# Designing a minibinder against a glutathione S-transferase N-terminal domain-containing protein

How can a small helical protein hold on to a surface where oily, polar and charged groups sit side by side? That is the problem posed by this site on a glutathione S-transferase N-terminal domain-containing protein. Proline, leucine and aromatic rings lie among acids, an asparagine and an arginine, many of them in loops, and any polar group that loses its water needs a new partner.

Target sequence: MALKLYQFENCPYCTKVRGVLGEKGLEYEKIEVPLDREERTELIEISGQIMVPVLVDGETVIADSAKIIDYLSEKY

Starting binder, 78 residues: NNHSSAAVAAKGMDPIMRRNIENFVREYLPVLLRKGESDSDRLVRKIMKQVSDYEPKVQRFARAFAREEVAKAKAANQ

Co-folded model of the target and the binder:
């Protein structure tokens, strides 16, 4: 219930992760990031980088869509 | 159209990837224009910075599509 996904709608890798979340029936909060990467100050604070998607599961922060998908497959 | 540079670059590309890139460019270009950027080459370069970590095939498509969208935007403002 506390899954958060930093993303934007037309991000191809975000689309893949959202698809996996949906297939698994997992609820999550979409956190919108600016389209301009340099404006993503919150994402930089939590993950140290500017790329999306980033999944937050409690204190766990996972960047990279393939790593996120692996994490979801292992834990959920 | 089917003979455009973007259409050629899109051959064999995942349709979902293609649609996401097209929609991103269409959404981001107006943002750049509102910020005052008007130079065609600089507009394309700024768009390409946002996809610089994608596969080369995706970047080639994005560049071709961005060039087309910039040209359309310039024509519409004349």
């Amino acid at each position: 219930m506390a899954l958060k996904l930093y993303q934007f709608e037309n991000c191809p890798y975000c689309t893949k992760v959202r698809g996996v979340l949906g297939e698994k029936g997992l609820e999550y909060e979409k956190i919108e990031v600016p389209l301009d990467r340099e404006e993503r100050t919150e994402l930089i604070e939590i993950s140290g980088q500017i790329m999306v998607p980033v999944l937050v599961d409690g204190e766990t922060v996972i960047a990279d869509s393939a790593k996120i998908i692996d994490y979801l497959s292992e834990k959920y | 159209n089917n003979h455009s540079s973007a259409a050629v670059a899109a051959k064999g590309m995942d349709p979902i990837m293609r649609r996401n890139i097209e929609n991103f460019v269409r959404e981001y270009l107006p943002v750049l224009l509102r910020k005052g950027e008007s130079d065609s080459d600089r507009l394309v370069r700024k768009i390409m910075k946002q996809v610089s970590d994608y596969e080369p095939k995706v970047q080639r498509f994005a560049r071709a599509f961005a060039r087309e969208e910039v040209a359309k935007a310039k024509a519409a403002n004349q």

Every structure and every effect on binding described here is computed, and none is measured. Each variant is compared with its parent, the best design up to that point, and its mutations are carried forward only if it becomes the new parent. Target residues are labelled as such, and all others belong to the binder.

1. Q: In helix 2, F24 rests against target F8 and L35, while the loop residue Y54 lies against target P12 and Y13. What does F24E+Y54L do?

A: Computed binding goes down sharply, and the binder can no longer be placed reliably. A charge facing oily side chains and the loss of aromatic surface are both plausible causes, which this variant cannot separate.

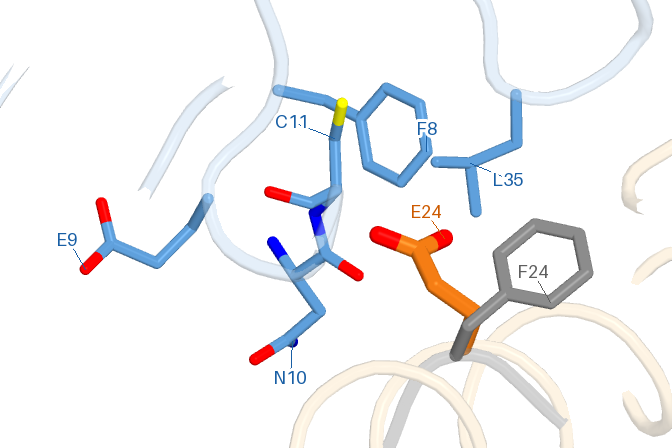
F24E laid onto the parent's pose, with the old side chain gray, the new one orange, and target residues including F8, N10 and L35 blue. Each close-up shows one of several predicted models, with close polar atoms joined by dashes; a bond that most other predictions lack is treated as absent in the text.

2. Q: V51, in helix 3, only grazes target R37. How does V51Q fare?

A: Predicted binding is essentially unchanged, and the parent stays. Q51 also only grazes target R37, which suggests that it adds little to the interface. Elsewhere, Y28 gains a hydrogen bond to target D36.

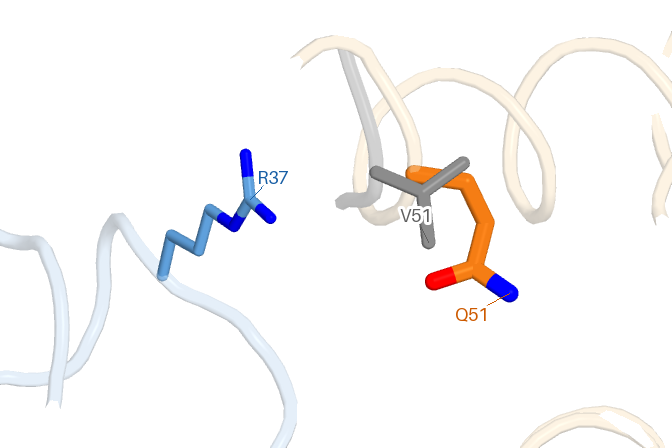
V51Q beside target R37.

3. Q: M17, in helix 2, sits against target P12. What follows from M17I?

A: The variant is a better predicted binder and becomes the parent. I17 keeps the proline contact, and a branched, less flexible side chain may settle on that ring at lower cost, though perhaps only in this sequence context. Y28 gains a hydrogen bond to target D36, but that also appears in variant 2 without benefit.

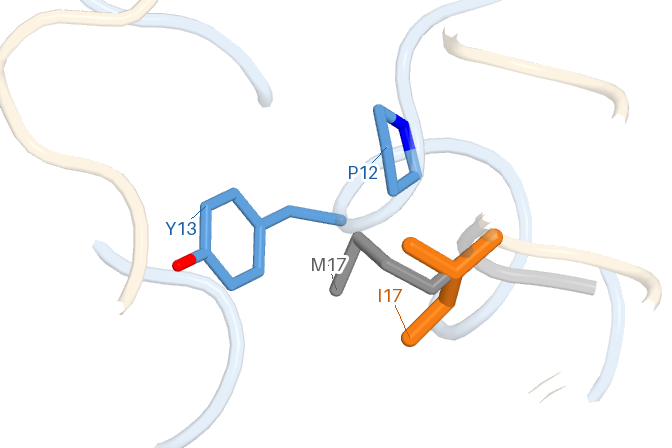
M17I beside target P12 and Y13.

4. Q: F24 covers target F8 and L35, and the loop residue E55 brushes target Y13. What is the effect of F24A+E55A?

A: The pair is predicted to destabilize the complex severely, leaving no dependable pose. Alanine is probably too small to cover the hydrophobic patch, although the loss of E55 may also contribute.

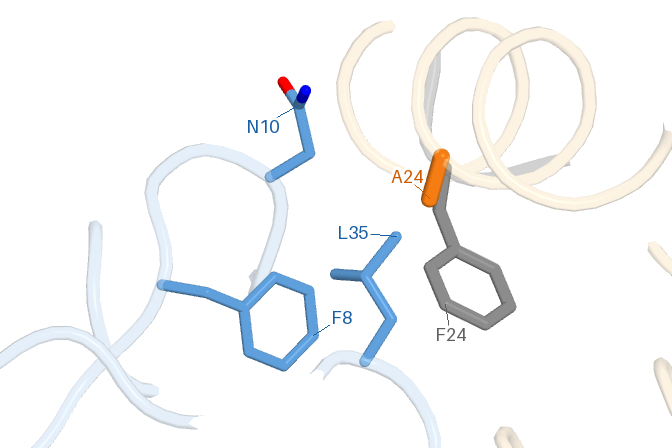
F24A laid onto the parent's pose, with target F8, N10 and L35.

5. Q: Y28, in helix 2, contacts target L35 and D36 and hydrogen-bonds to the latter. K49, in helix 3, forms a salt bridge with target E38. What happens with Y28I+K49Y?

A: Computed binding goes up, and both mutations are carried forward. I28 keeps the contact with target L35, Y49 hydrogen-bonds through its backbone to target R37, and Q50 gains a hydrogen bond to target D36. The old polar contacts may be traded for a closer fit along this stretch, but neither mutation can be credited alone.

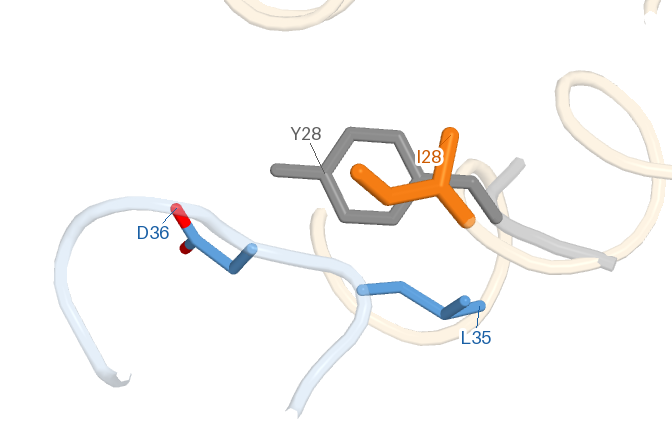
Y28I beside target L35 and D36.

6. Q: N23, in helix 2, touches target N10 and hydrogen-bonds to it. How does N23H compare?

A: It is a far poorer predicted binder, with no trustworthy placement on the target. The bulkier imidazole may be unable to match the fit of one small amide against another.

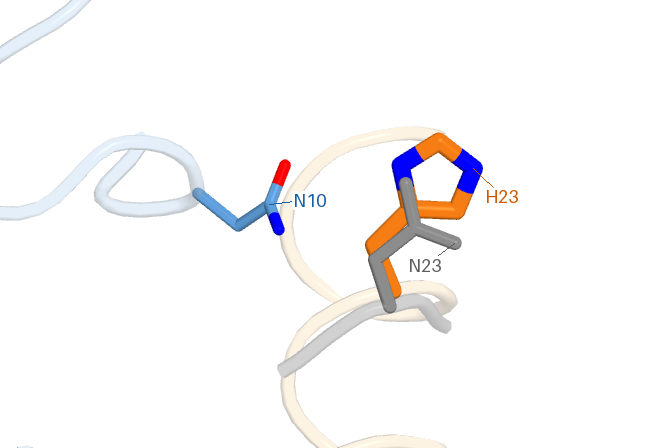
N23H beside target N10.

7. Q: N20, in helix 2, lies against target N10 and P12 and hydrogen-bonds to target T15. V58, in helix 4, makes no consistent target contact. What does N20D+V58E do?

A: The pair is expected to enhance affinity, giving a new parent. D20 keeps the earlier contacts and adds target C11, while E58 hydrogen-bonds to target Y13. I28 now touches target D36, and S52 hydrogen-bonds to target R37. Carboxylates are good acceptors for hydroxyl groups, which could favor either mutation.

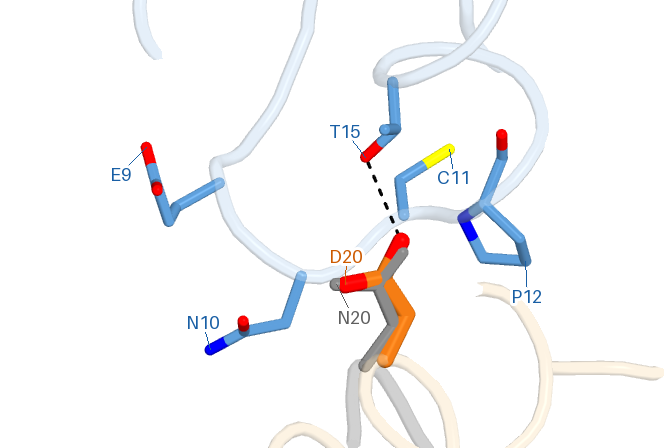
N20D among target N10, C11, P12 and T15.

8. Q: K35, in helix 2, forms salt bridges with target D36 and E39. What comes of K35R?

A: Computed binding goes down steeply, and no convincing pose remains. Because the positive charge is retained, lysine's compact, flexible tip may suit these acids in a way that a broad guanidinium group does not.

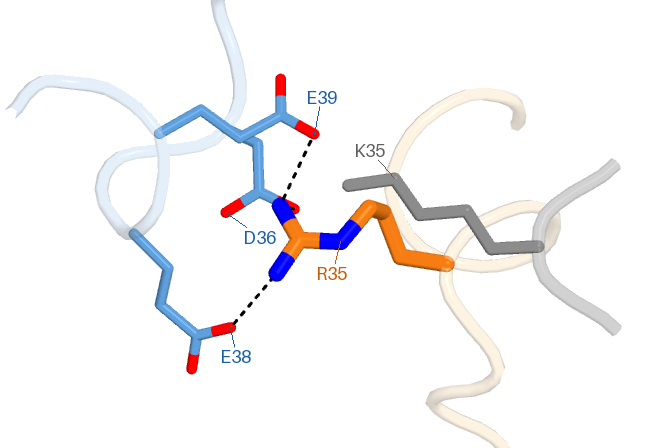
K35R beside target D36, E38 and E39.

9. Q: F24 meets target F8 and L35, and I28 meets target L35 and D36. How does F24Y+I28A fare?

A: A large destabilization of the complex is predicted, and the binder's position becomes uncertain. The added hydroxyl may be poorly tolerated at an oily patch, alanine may leave target L35 uncovered, or both.

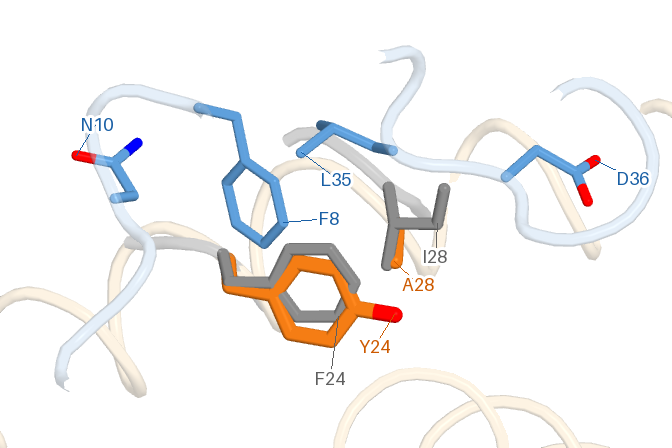
F24Y+I28A with target F8, N10, L35 and D36.

10. Q: E55 makes only glancing contact with target Y13. What is the effect of E55Y?

A: This mutation is expected to reduce affinity greatly, and it yields no reliable pose. So light a contact does not explain the loss, though a large ring might disturb the binder loop that carries D53 and Y54.

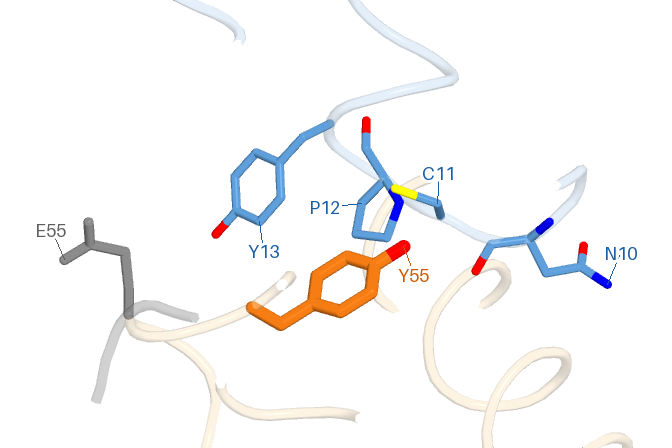
E55Y laid onto the parent's pose, with target N10, C11, P12 and Y13.

11. Q: K35 pairs its charge with target D36 and E39. What happens with K35Q?

A: The result is a much poorer predicted binder that cannot be placed with confidence. Neutral glutamine cannot form salt bridges. Taken with variant 8, this suggests that both the charge and the shape of lysine matter.

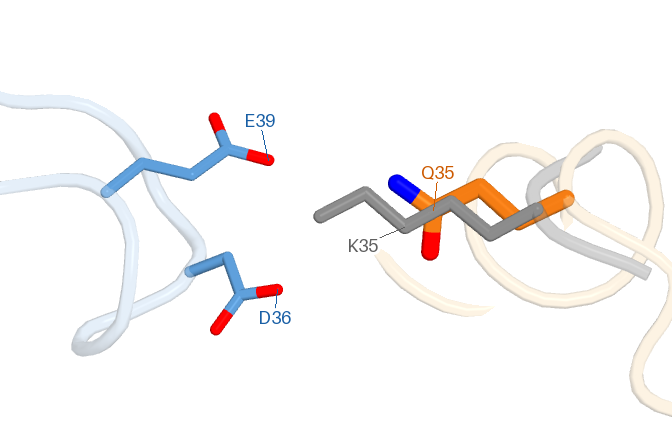
K35Q laid onto the parent's pose, with target D36 and E39.

12. Q: In the current parent, N23 rests against target N10, and E55 skims target Y13. What does N23Y+E55D do?

A: Computed binding goes down. Y23 and D55 keep those contacts, but E27 loses its hydrogen bond to target N10, while D20 gains one to that residue and loses touch with target C11. As with histidine, a ring at position 23 may unsettle this polar cluster, though the shorter acid at 55 could share the blame.

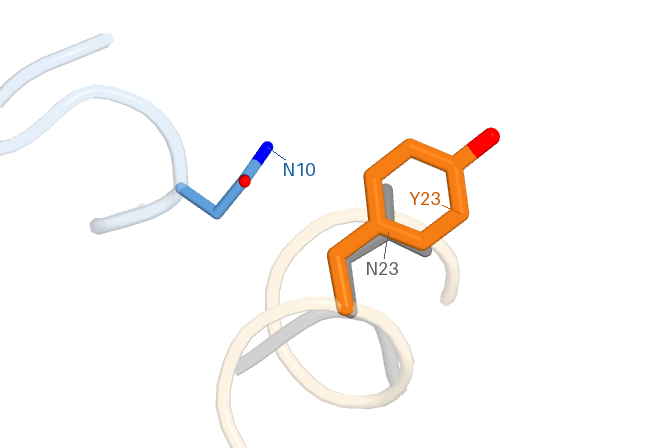
N23Y beside target N10.

13. Q: I17 lies on target P12, and the loop residue S52 hydrogen-bonds to target R37. How does I17M+S52E compare?

A: Predicted binding holds about level, so the parent is retained. M17 still covers the proline, while E52 loses the hydrogen bond and scarcely reaches target R37. Either hydrophobic residue seems workable at 17, and isoleucine's earlier advantage may depend on context or be offset here by the second mutation.

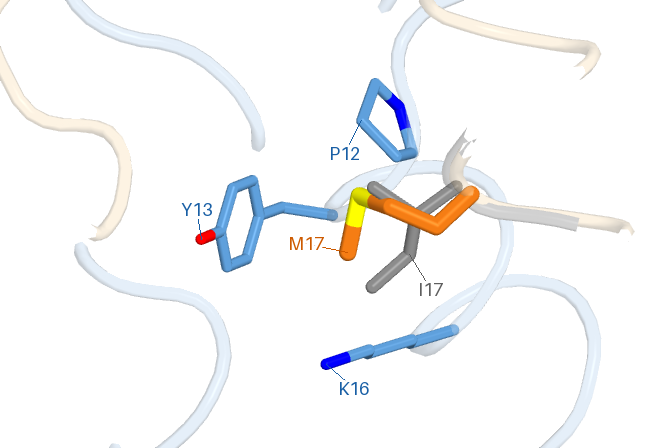
I17M beside target P12, Y13 and K16.

14. Q: F65, in helix 4, has no lasting contact with the target. What follows from F65V?

A: The mutation is predicted to stabilize the complex and joins the parent. V65 has no lasting target contact either, so the interface does not explain the gain. A change in how the binder's own helices pack is one possibility.

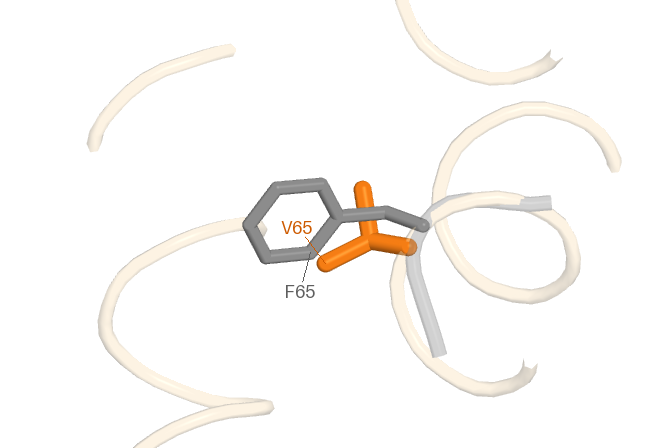
F65V, with no target residue close enough to be drawn.

15. Q: D20 contacts target N10, C11 and P12 and hydrogen-bonds to target T15. Q50, in helix 3, lies against target D36 and R37 and hydrogen-bonds to both. What is the effect of D20N+Q50Y?

A: Computed binding goes down by a wide margin. N20 loses target C11, and Y50 keeps its bonds to target R37 but loses target D36. I28 also parts from target D36, which V31 now touches, and K35 swaps target E39 for target E38. S52 loses its bond to target R37, while the backbone of D53 gains one to target Y13. Tyrosine may crowd the network around the target's acids, but the loss of charge at 20 could matter too.

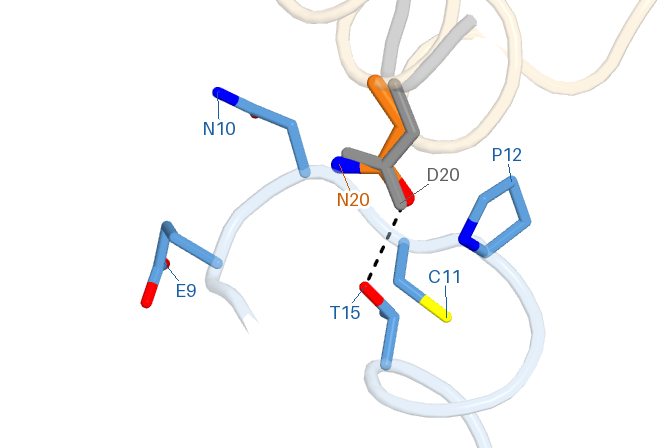
D20N among target N10, C11, P12 and T15.

16. Q: L32, in helix 2, lightly touches target D36, and S52 hydrogen-bonds to target R37. How does L32V+S52E fare?

A: The pair is expected to reduce affinity drastically, with no credible pose left. Since S52E is tolerated in variant 13, suspicion falls on valine, which suits helices less well than leucine, though its effect is not isolated.

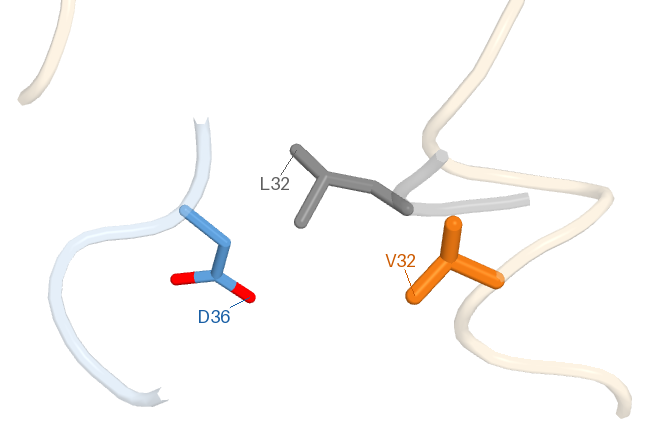
L32V laid onto the parent's pose, with target D36.

17. Q: A9, in helix 1, makes no regular target contact, and E58 hydrogen-bonds to target Y13. What does A9L+E58A do?

A: This variant is a poorer predicted binder and is set aside. Neither new residue holds a target contact, although I16 now touches target T15 and N23 hydrogen-bonds to target N10. Losing the bond to target Y13 is the likeliest cause, in keeping with variant 7, but an effect of L9 cannot be excluded.

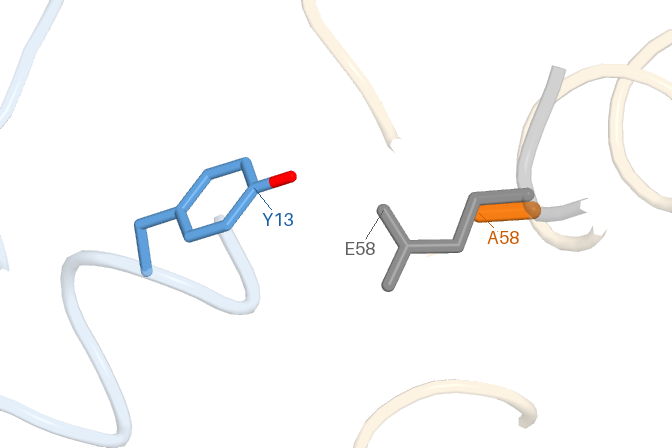
E58A beside target Y13.

The best design overall carries M17I+N20D+Y28I+K49Y+V58E+F65V. It is a far better predicted binder than the start, and its interface is modelled with confidence.

Final sequence: NNHSSAAVAAKGMDPIIRRDIENFVREILPVLLRKGESDSDRLVRKIMYQVSDYEPKEQRFARAVAREEVAKAKAANQ

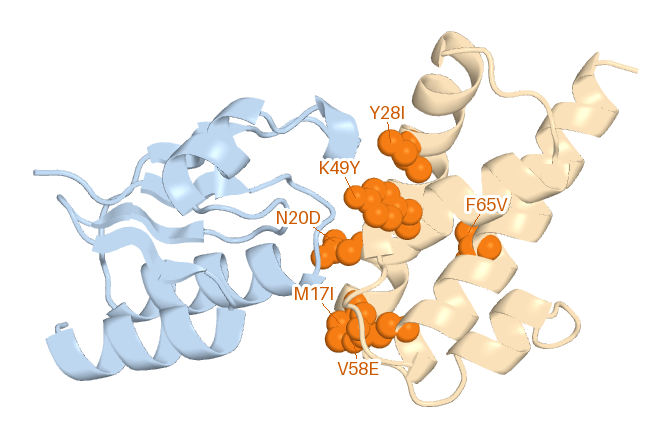
The whole final complex, with the target pale blue, the binder pale orange, and the side chains that differ from the start as orange spheres.

For this target, the predictions favor nonpolar cover for its exposed rings and leucine: F24 on target F8 and L35, I28 on target L35, isoleucine or methionine at 17 on target P12, and Y54 on target P12 and Y13. Around target N10 they favor compact polar residues, D20 and N23, with E27 supplying a hydrogen bond. The acids D20 and E58 also partner target T15 and Y13, respectively.

Along the target's charged stretch, the favored arrangement has lysine at 35 bridging target D36 and E39, and glutamine at 50 bonding to target D36 and R37. That arginine is further held by the Y49 backbone, S52 and a salt bridge from D53. Away from the interface, valine is favored over phenylalanine at 65.

The clearest things to avoid, each seen as a single mutation, are arginine or glutamine at 35, histidine at 23 and tyrosine at 55. Replacing F24 is disfavored in every variant that does so, though always alongside another mutation. The same caveat applies to asparagine at 20, tyrosine at 23 or 50, alanine at 28 or 58, valine at 32 and leucine at 54.